Q: The target is the transcription elongation factor GreA from Candidatus Portnoybacteria, with this sequence: MNLTKENLEKLQKKLDFLKKPKRREISLRIQSAKELGDLSENAEYNEAKEAQSLNEAAIAELEKQIREATIIEESKSNKIQISSNVKVQSVKGVQQFTIVSSNESNPLEGKISDESPLGKILINHCAGDKVELELPDQKVNYKILEVR
The starting design is a 93-residue minibinder: QSLEEIEEAKEEFLGVLRSNPLLQGYAEYFEENPDIFLSIMGQILELDPSFPEKFNNESFLREAQDLVPEAVIDEELTEEKKAKFRELFEKYQ

Predicted complex (target, then binder):
């Protein structure tokens, strides 16, 4: 099952509820019903035992779903920012670099400033976006392939 | 529904849960998730503002004790849960 991190957290919260307050309430109902006498004629006991069975089945199903979950990355914050590693495509091919602050810039190591012309047009864009770098004598189109 | 009315309904419901040994575990759970519980209480009051007026009915509370926690876990009142609350409100009013 493919789940986002947020959806996985919701399943874990539901599992915690079934394992803690609900299991406790059911156990207390069973104990209280036993104190009323003949168990074979005790509707409250039978109902509590059925609730227990259903709750344990729900727990087992949730544990299975969580165990078999494949977490997929679905982030709206996958926008280019300082520290992002960016892969782009242009007419010159595929390039990869890291966006850094101006005092850490080192183009030979693939670190470009967020204040450089290329850095400025990339900031706040996402994978799949296309941007155009305007130079004095030409325009270069980039397609953003990947943001890490 | 005003924030004060929603807060009063929330605290009254917690008080009822705390007074019943079988339900104290639910009260502890809701106290650990107060913002979501408040939001869900607001949504229930939008369905029927008389929800707190029914807290003195033990049969009503017994049925509500499963619906409210399930809605809190979902962090919203789903359409399925809204239908169940409507049925509950009709049964006791």
Where do they meet?

A: On a helical stretch of the target, where F17, P21 and L28 lie among charged residues, mostly lysines and arginines. The binder faces it with helices 2 and 5. All structures and outcomes here are computed predictions, not measurements.

Q: The first round changes the binder's helix 1 with E7K. E7 has no steady target contact. Would binding be unaffected?

A: Yes, essentially, by the prediction. K7 finds no partner either, which probably makes the charge reversal harmless. The start remains the working design.

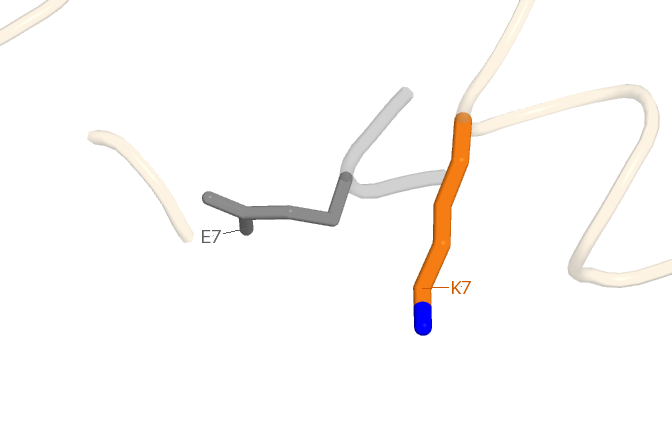
E7K is shown with the old side chain gray and the new one orange; target residues, blue in close-ups, are too distant to appear. Each close-up shows one of several predicted models, with close polar atoms joined by dashes; the text counts only contacts that most of the models share.

Q: G25 in helix 2 grazes target P21 and R24, while P69 in helix 5 rests against target F17. Is binding better or worse after G25A with P69G?

A: Better, as modelled, and this becomes the working design. A25 settles against P21 and R24, while G69 only brushes F17. Binder I73 gains target K13, and binder L22 gains target R29, although binder R62 brings a like charge near R29. Alanine may fill a small gap and steady the helix, but neither change can be credited alone.

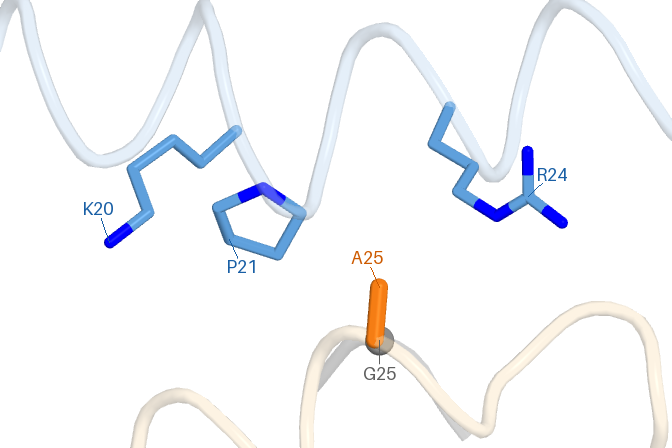
G25A is shown with target K20, P21 and R24.

Q: Y26 in helix 2 lies against target F17, P21, K22 and E25, hydrogen bonding to E25. Might Y26W bind more poorly?

A: No, predicted binding is similar, and Y26 stays. Tryptophan keeps all those contacts, suggesting that either large aromatic fits. Elsewhere, binder Q65 gains a hydrogen bond to target E25, while L22 loses target R29 and I73 loses target K13.

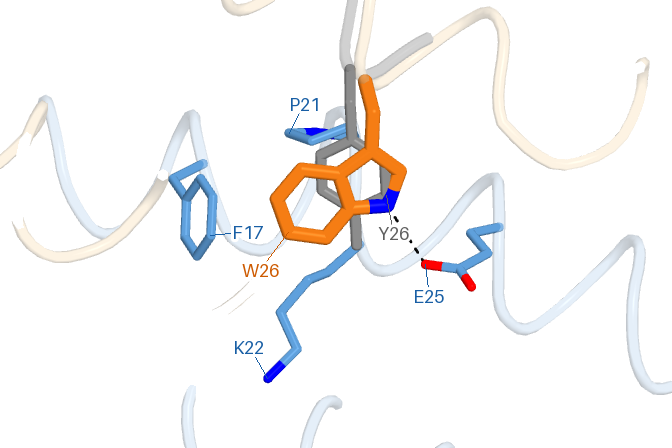
Y26W is shown with target F17, P21, K22 and E25.

Q: A25L with Y26Q replaces that tyrosine and the alanine touching target P21 and R24. True or false: this costs binding.

A: True, the predicted loss is large, and the pair is dropped. The binder can no longer be placed reliably. Leucine may crowd the interface, or glutamine may fail to replace the ring's broad surface.

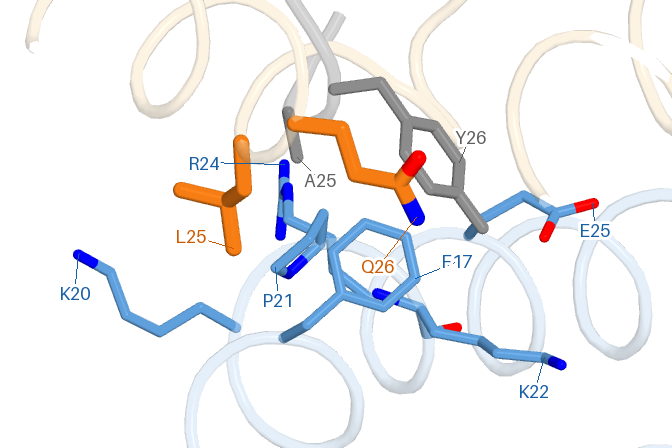
A25L and Y26Q are overlaid on the earlier pose, with target F17, K20, P21, K22, R24 and E25.

Q: Y29 in helix 2 covers target F17 and P21. Would Y29K leave binding unaffected?

A: No, modelled binding drops sharply, with no dependable bound arrangement, so Y29 stays. The two nonpolar target rings probably need a broad partner, and a flexible, positive lysine is a poor substitute on a surface already rich in positive charge.

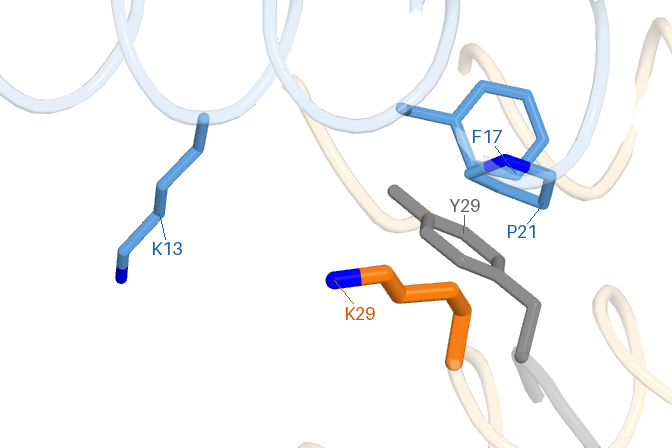
Y29K is shown with target K13, F17 and P21.

Q: L22 in helix 2 touches target L28 and R29, and Y29 still covers target F17 and P21. Better or worse after L22D with Y29M?

A: Far worse, the prediction says, and neither is kept. The binder's placement becomes uncertain. Aspartate likely suits target L28 poorly, and methionine lacks a flat ring; either could be responsible.

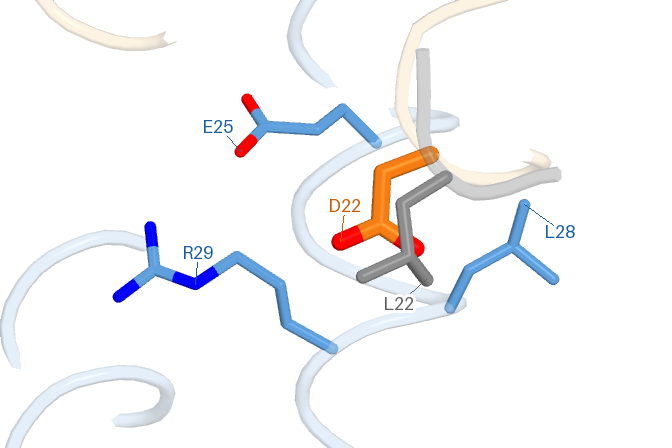
L22D is overlaid on the earlier pose, with target E25, L28 and R29.

Q: In helix 2, A25 meets target P21 and R24, and E32 forms a salt bridge with target K20. Might A25I with E32D bind more poorly?

A: Yes, poorer binding is expected, so the working design stands. I25 keeps P21 but loses R24, and D32 loses the bridge, though binder R62 gains contact with target R29. Branched isoleucine may fit awkwardly, and aspartate may be too short to reach K20.

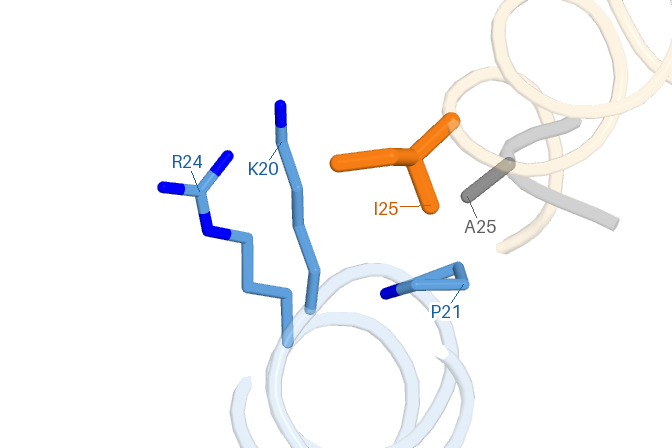
A25I is shown with target K20, P21 and R24.

Q: In helix 5, D66 forms a salt bridge with target K22, and G69 skims target F17. True or false: D66N with G69A costs binding.

A: False, predicted binding is retained, though neither change is adopted. N66 gives up the bridge, while A69 sits against F17. The effects may cancel, or both may be small.

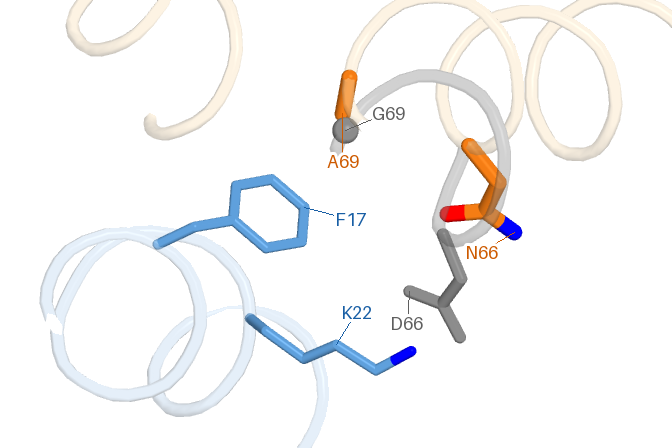
D66N and G69A are shown with target F17 and K22.

Q: L22 touches target L28 and R29, while loop residue N33 has no steady target partner. Would L22I with N33K leave binding unaffected?

A: No, computed binding rises, and both enter the working design. I22 keeps those contacts and adds target E25, while K33 makes no lasting contact. That points toward isoleucine's shape, but this round doesn't separate the two.

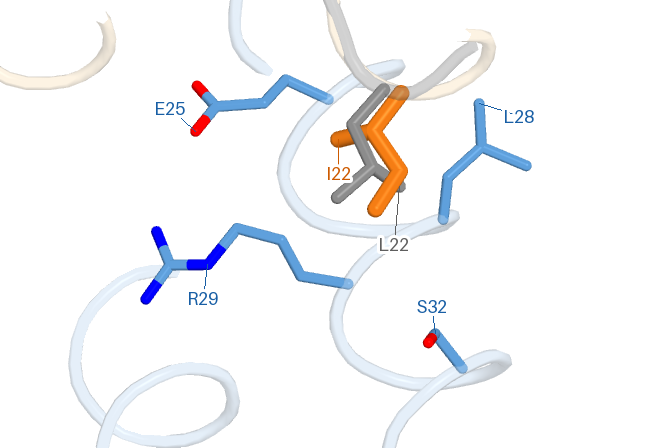
L22I is shown with target E25, L28, R29 and S32.

Q: I73 in helix 5 nestles against target K13, K14 and F17, and Y29 against target F17 and P21. Better or worse after Y29I with I73E?

A: Much worse in the prediction, with no trustworthy placement, so both are discarded. Glutamate might seem suited to the lysines, but both changes probably strip nonpolar cover from target F17.

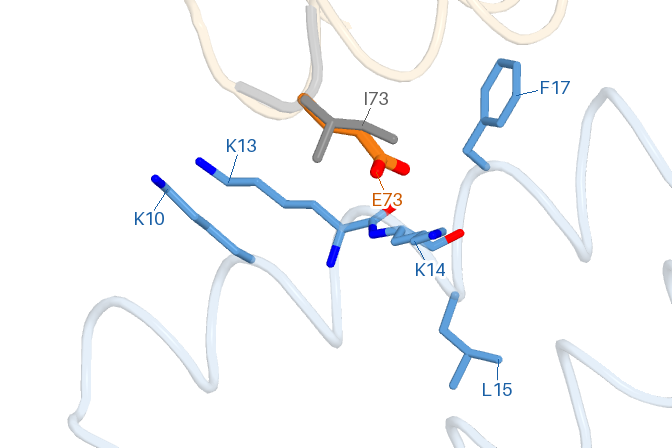
I73E is overlaid on the earlier pose, with target K10, K13, K14, L15 and F17.

Q: Y26 spans target F17, P21, K22 and E25, while E32 now only grazes target K20. Might Y26N with E32V bind more poorly?

A: Yes, far poorer binding is expected, and neither is kept. No clear bound arrangement emerges. Asparagine is probably too small to replace the ring, though valine, a weaker helix former, may contribute.

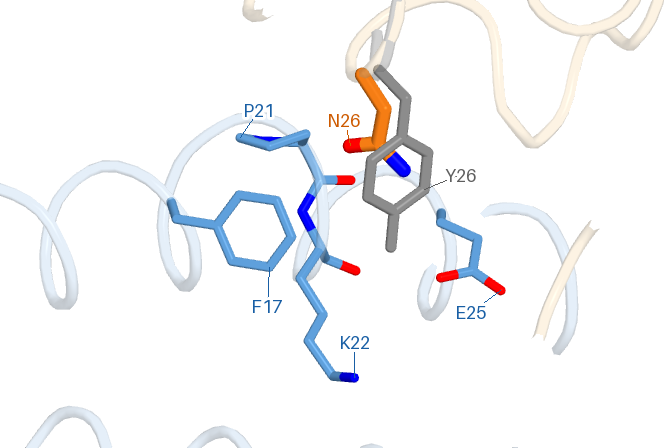
Y26N is overlaid on the earlier pose, with target F17, P21, K22 and E25.

Q: Y29K with I73V replaces two residues lying against target F17. True or false: this costs binding.

A: True, predicted binding falls steeply, the placement is unreliable, and the working design stands. Y29K was already very damaging alone, so this says little about valine.

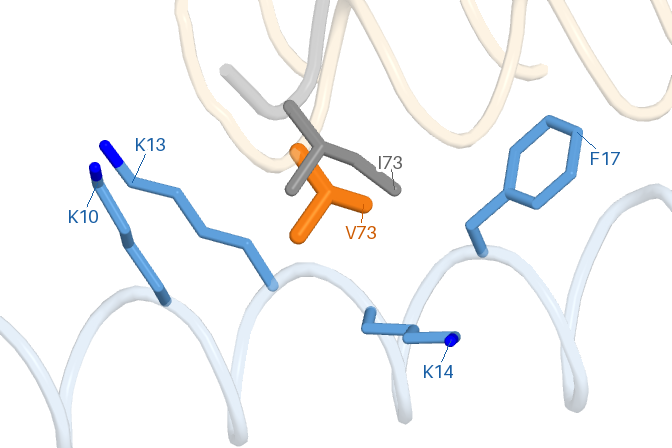
I73V is overlaid on the earlier pose, with target K10, K13, K14 and F17.

Q: A25 touches target P21 and R24, and E32 brushes target K20. Would A25E with E32D leave binding unaffected?

A: No, modelled binding drops, and the pair is set aside. E25 on the binder keeps both contacts without forming a salt bridge to R24, and D32 loses K20. Both rounds containing E32D fare worse, hinting that reach matters, but both also enlarge binder position 25.

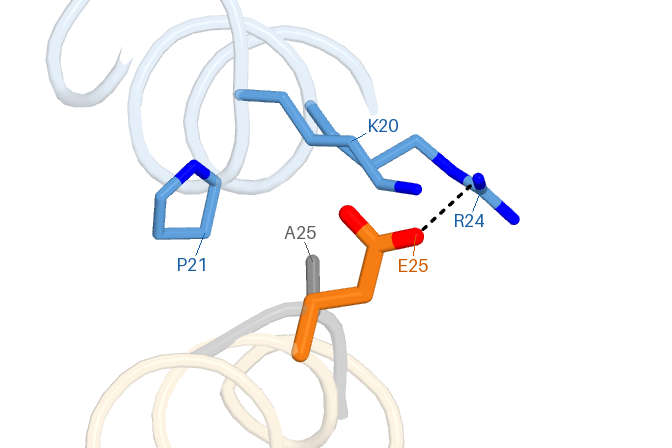
A25E is shown with target K20, P21 and R24.

Q: K82 in helix 6 makes no steady target contact. Better or worse after K82Q?

A: Neither, binding is predicted to be similar, and K82 stays. Glutamine makes no contact either, presumably being too far away.

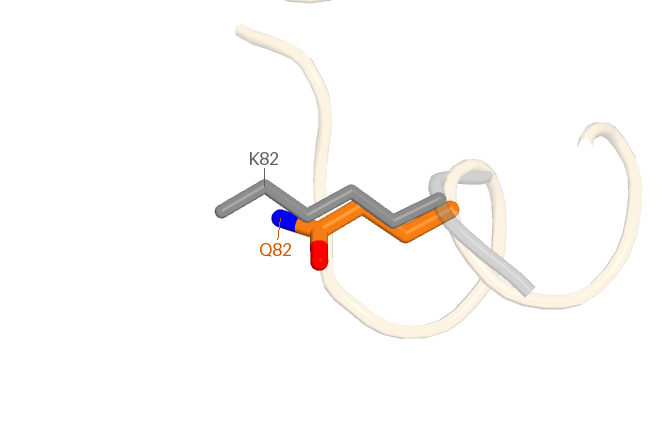
K82Q is shown, with no target residue near enough to draw.

Q: I22 lies against target E25, L28 and R29. Might I22V bind more poorly?

A: Yes, poorer binding is expected, so I22 stays. Valine keeps E25 and L28 but loses R29, suggesting that isoleucine's extra carbon provides useful reach.

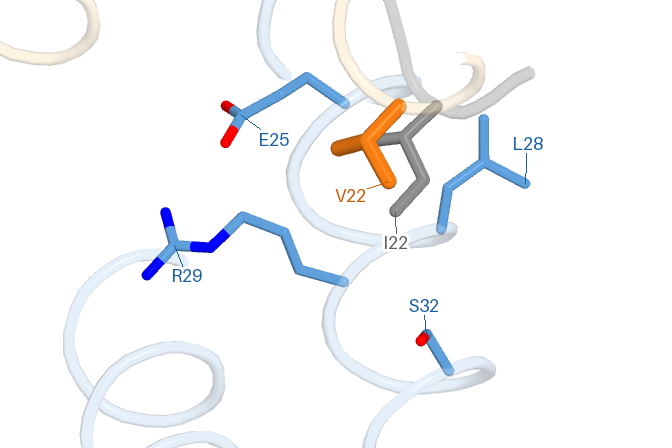
I22V is shown with target E25, L28, R29 and S32.

Q: Q65 in helix 5 lightly touches target F17 and E25. True or false: Q65A costs binding.

A: False, predicted binding improves, and the change is kept. A65 only skims F17, but binder R62 now rests against target E25, and binder D66 against target K22. Trimming glutamine may let these neighbors settle closer.

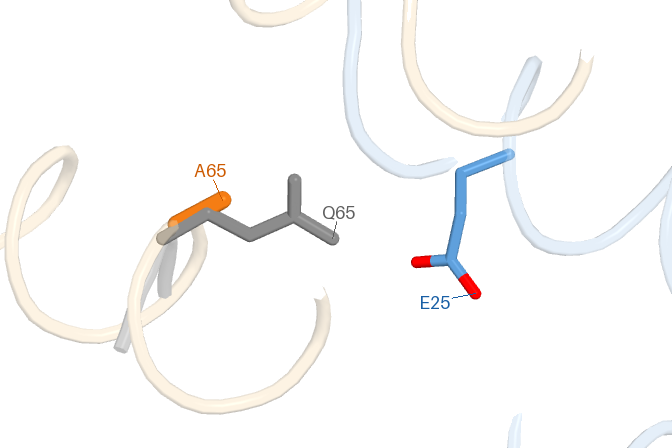
Q65A is shown with target E25.

Q: Which design comes out best overall?

A: The one carrying L22I, G25A, N33K, Q65A and P69G. It is predicted to bind far better than the start, with a confidently modelled interface: QSLEEIEEAKEEFLGVLRSNPILQAYAEYFEEKPDIFLSIMGQILELDPSFPEKFNNESFLREAADLVGEAVIDEELTEEKKAKFRELFEKYQ

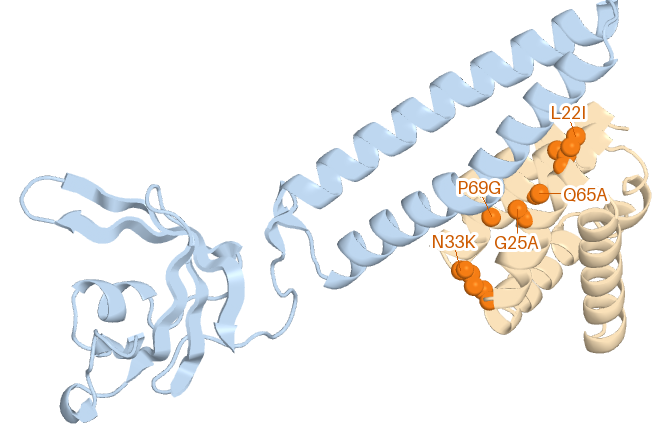
The whole final complex is shown, target pale blue and binder pale orange, with side chains that differ from the start as orange spheres.

Q: What does this target want from a binder?

A: The predictions favor aromatic cover over target F17 and P21: tyrosine at binder position 29 and tyrosine or tryptophan at 26, with nonpolar I73 alongside. They favor isoleucine at 22, reaching target E25, L28 and R29, and small alanines at 25 and 65, though the evidence for 25 comes from paired changes. Around this core, binder E32, R62, D66 and E75 form salt bridges with target K20, E25, K22 and K13 respectively, none tested alone.

The predictions disfavor lysine at binder position 29 and valine at 22. Paired changes also caution against losing either aromatic ring, enlarging 25, shortening 32, or putting acids at 22 or 73, however inviting the target's positive charges look.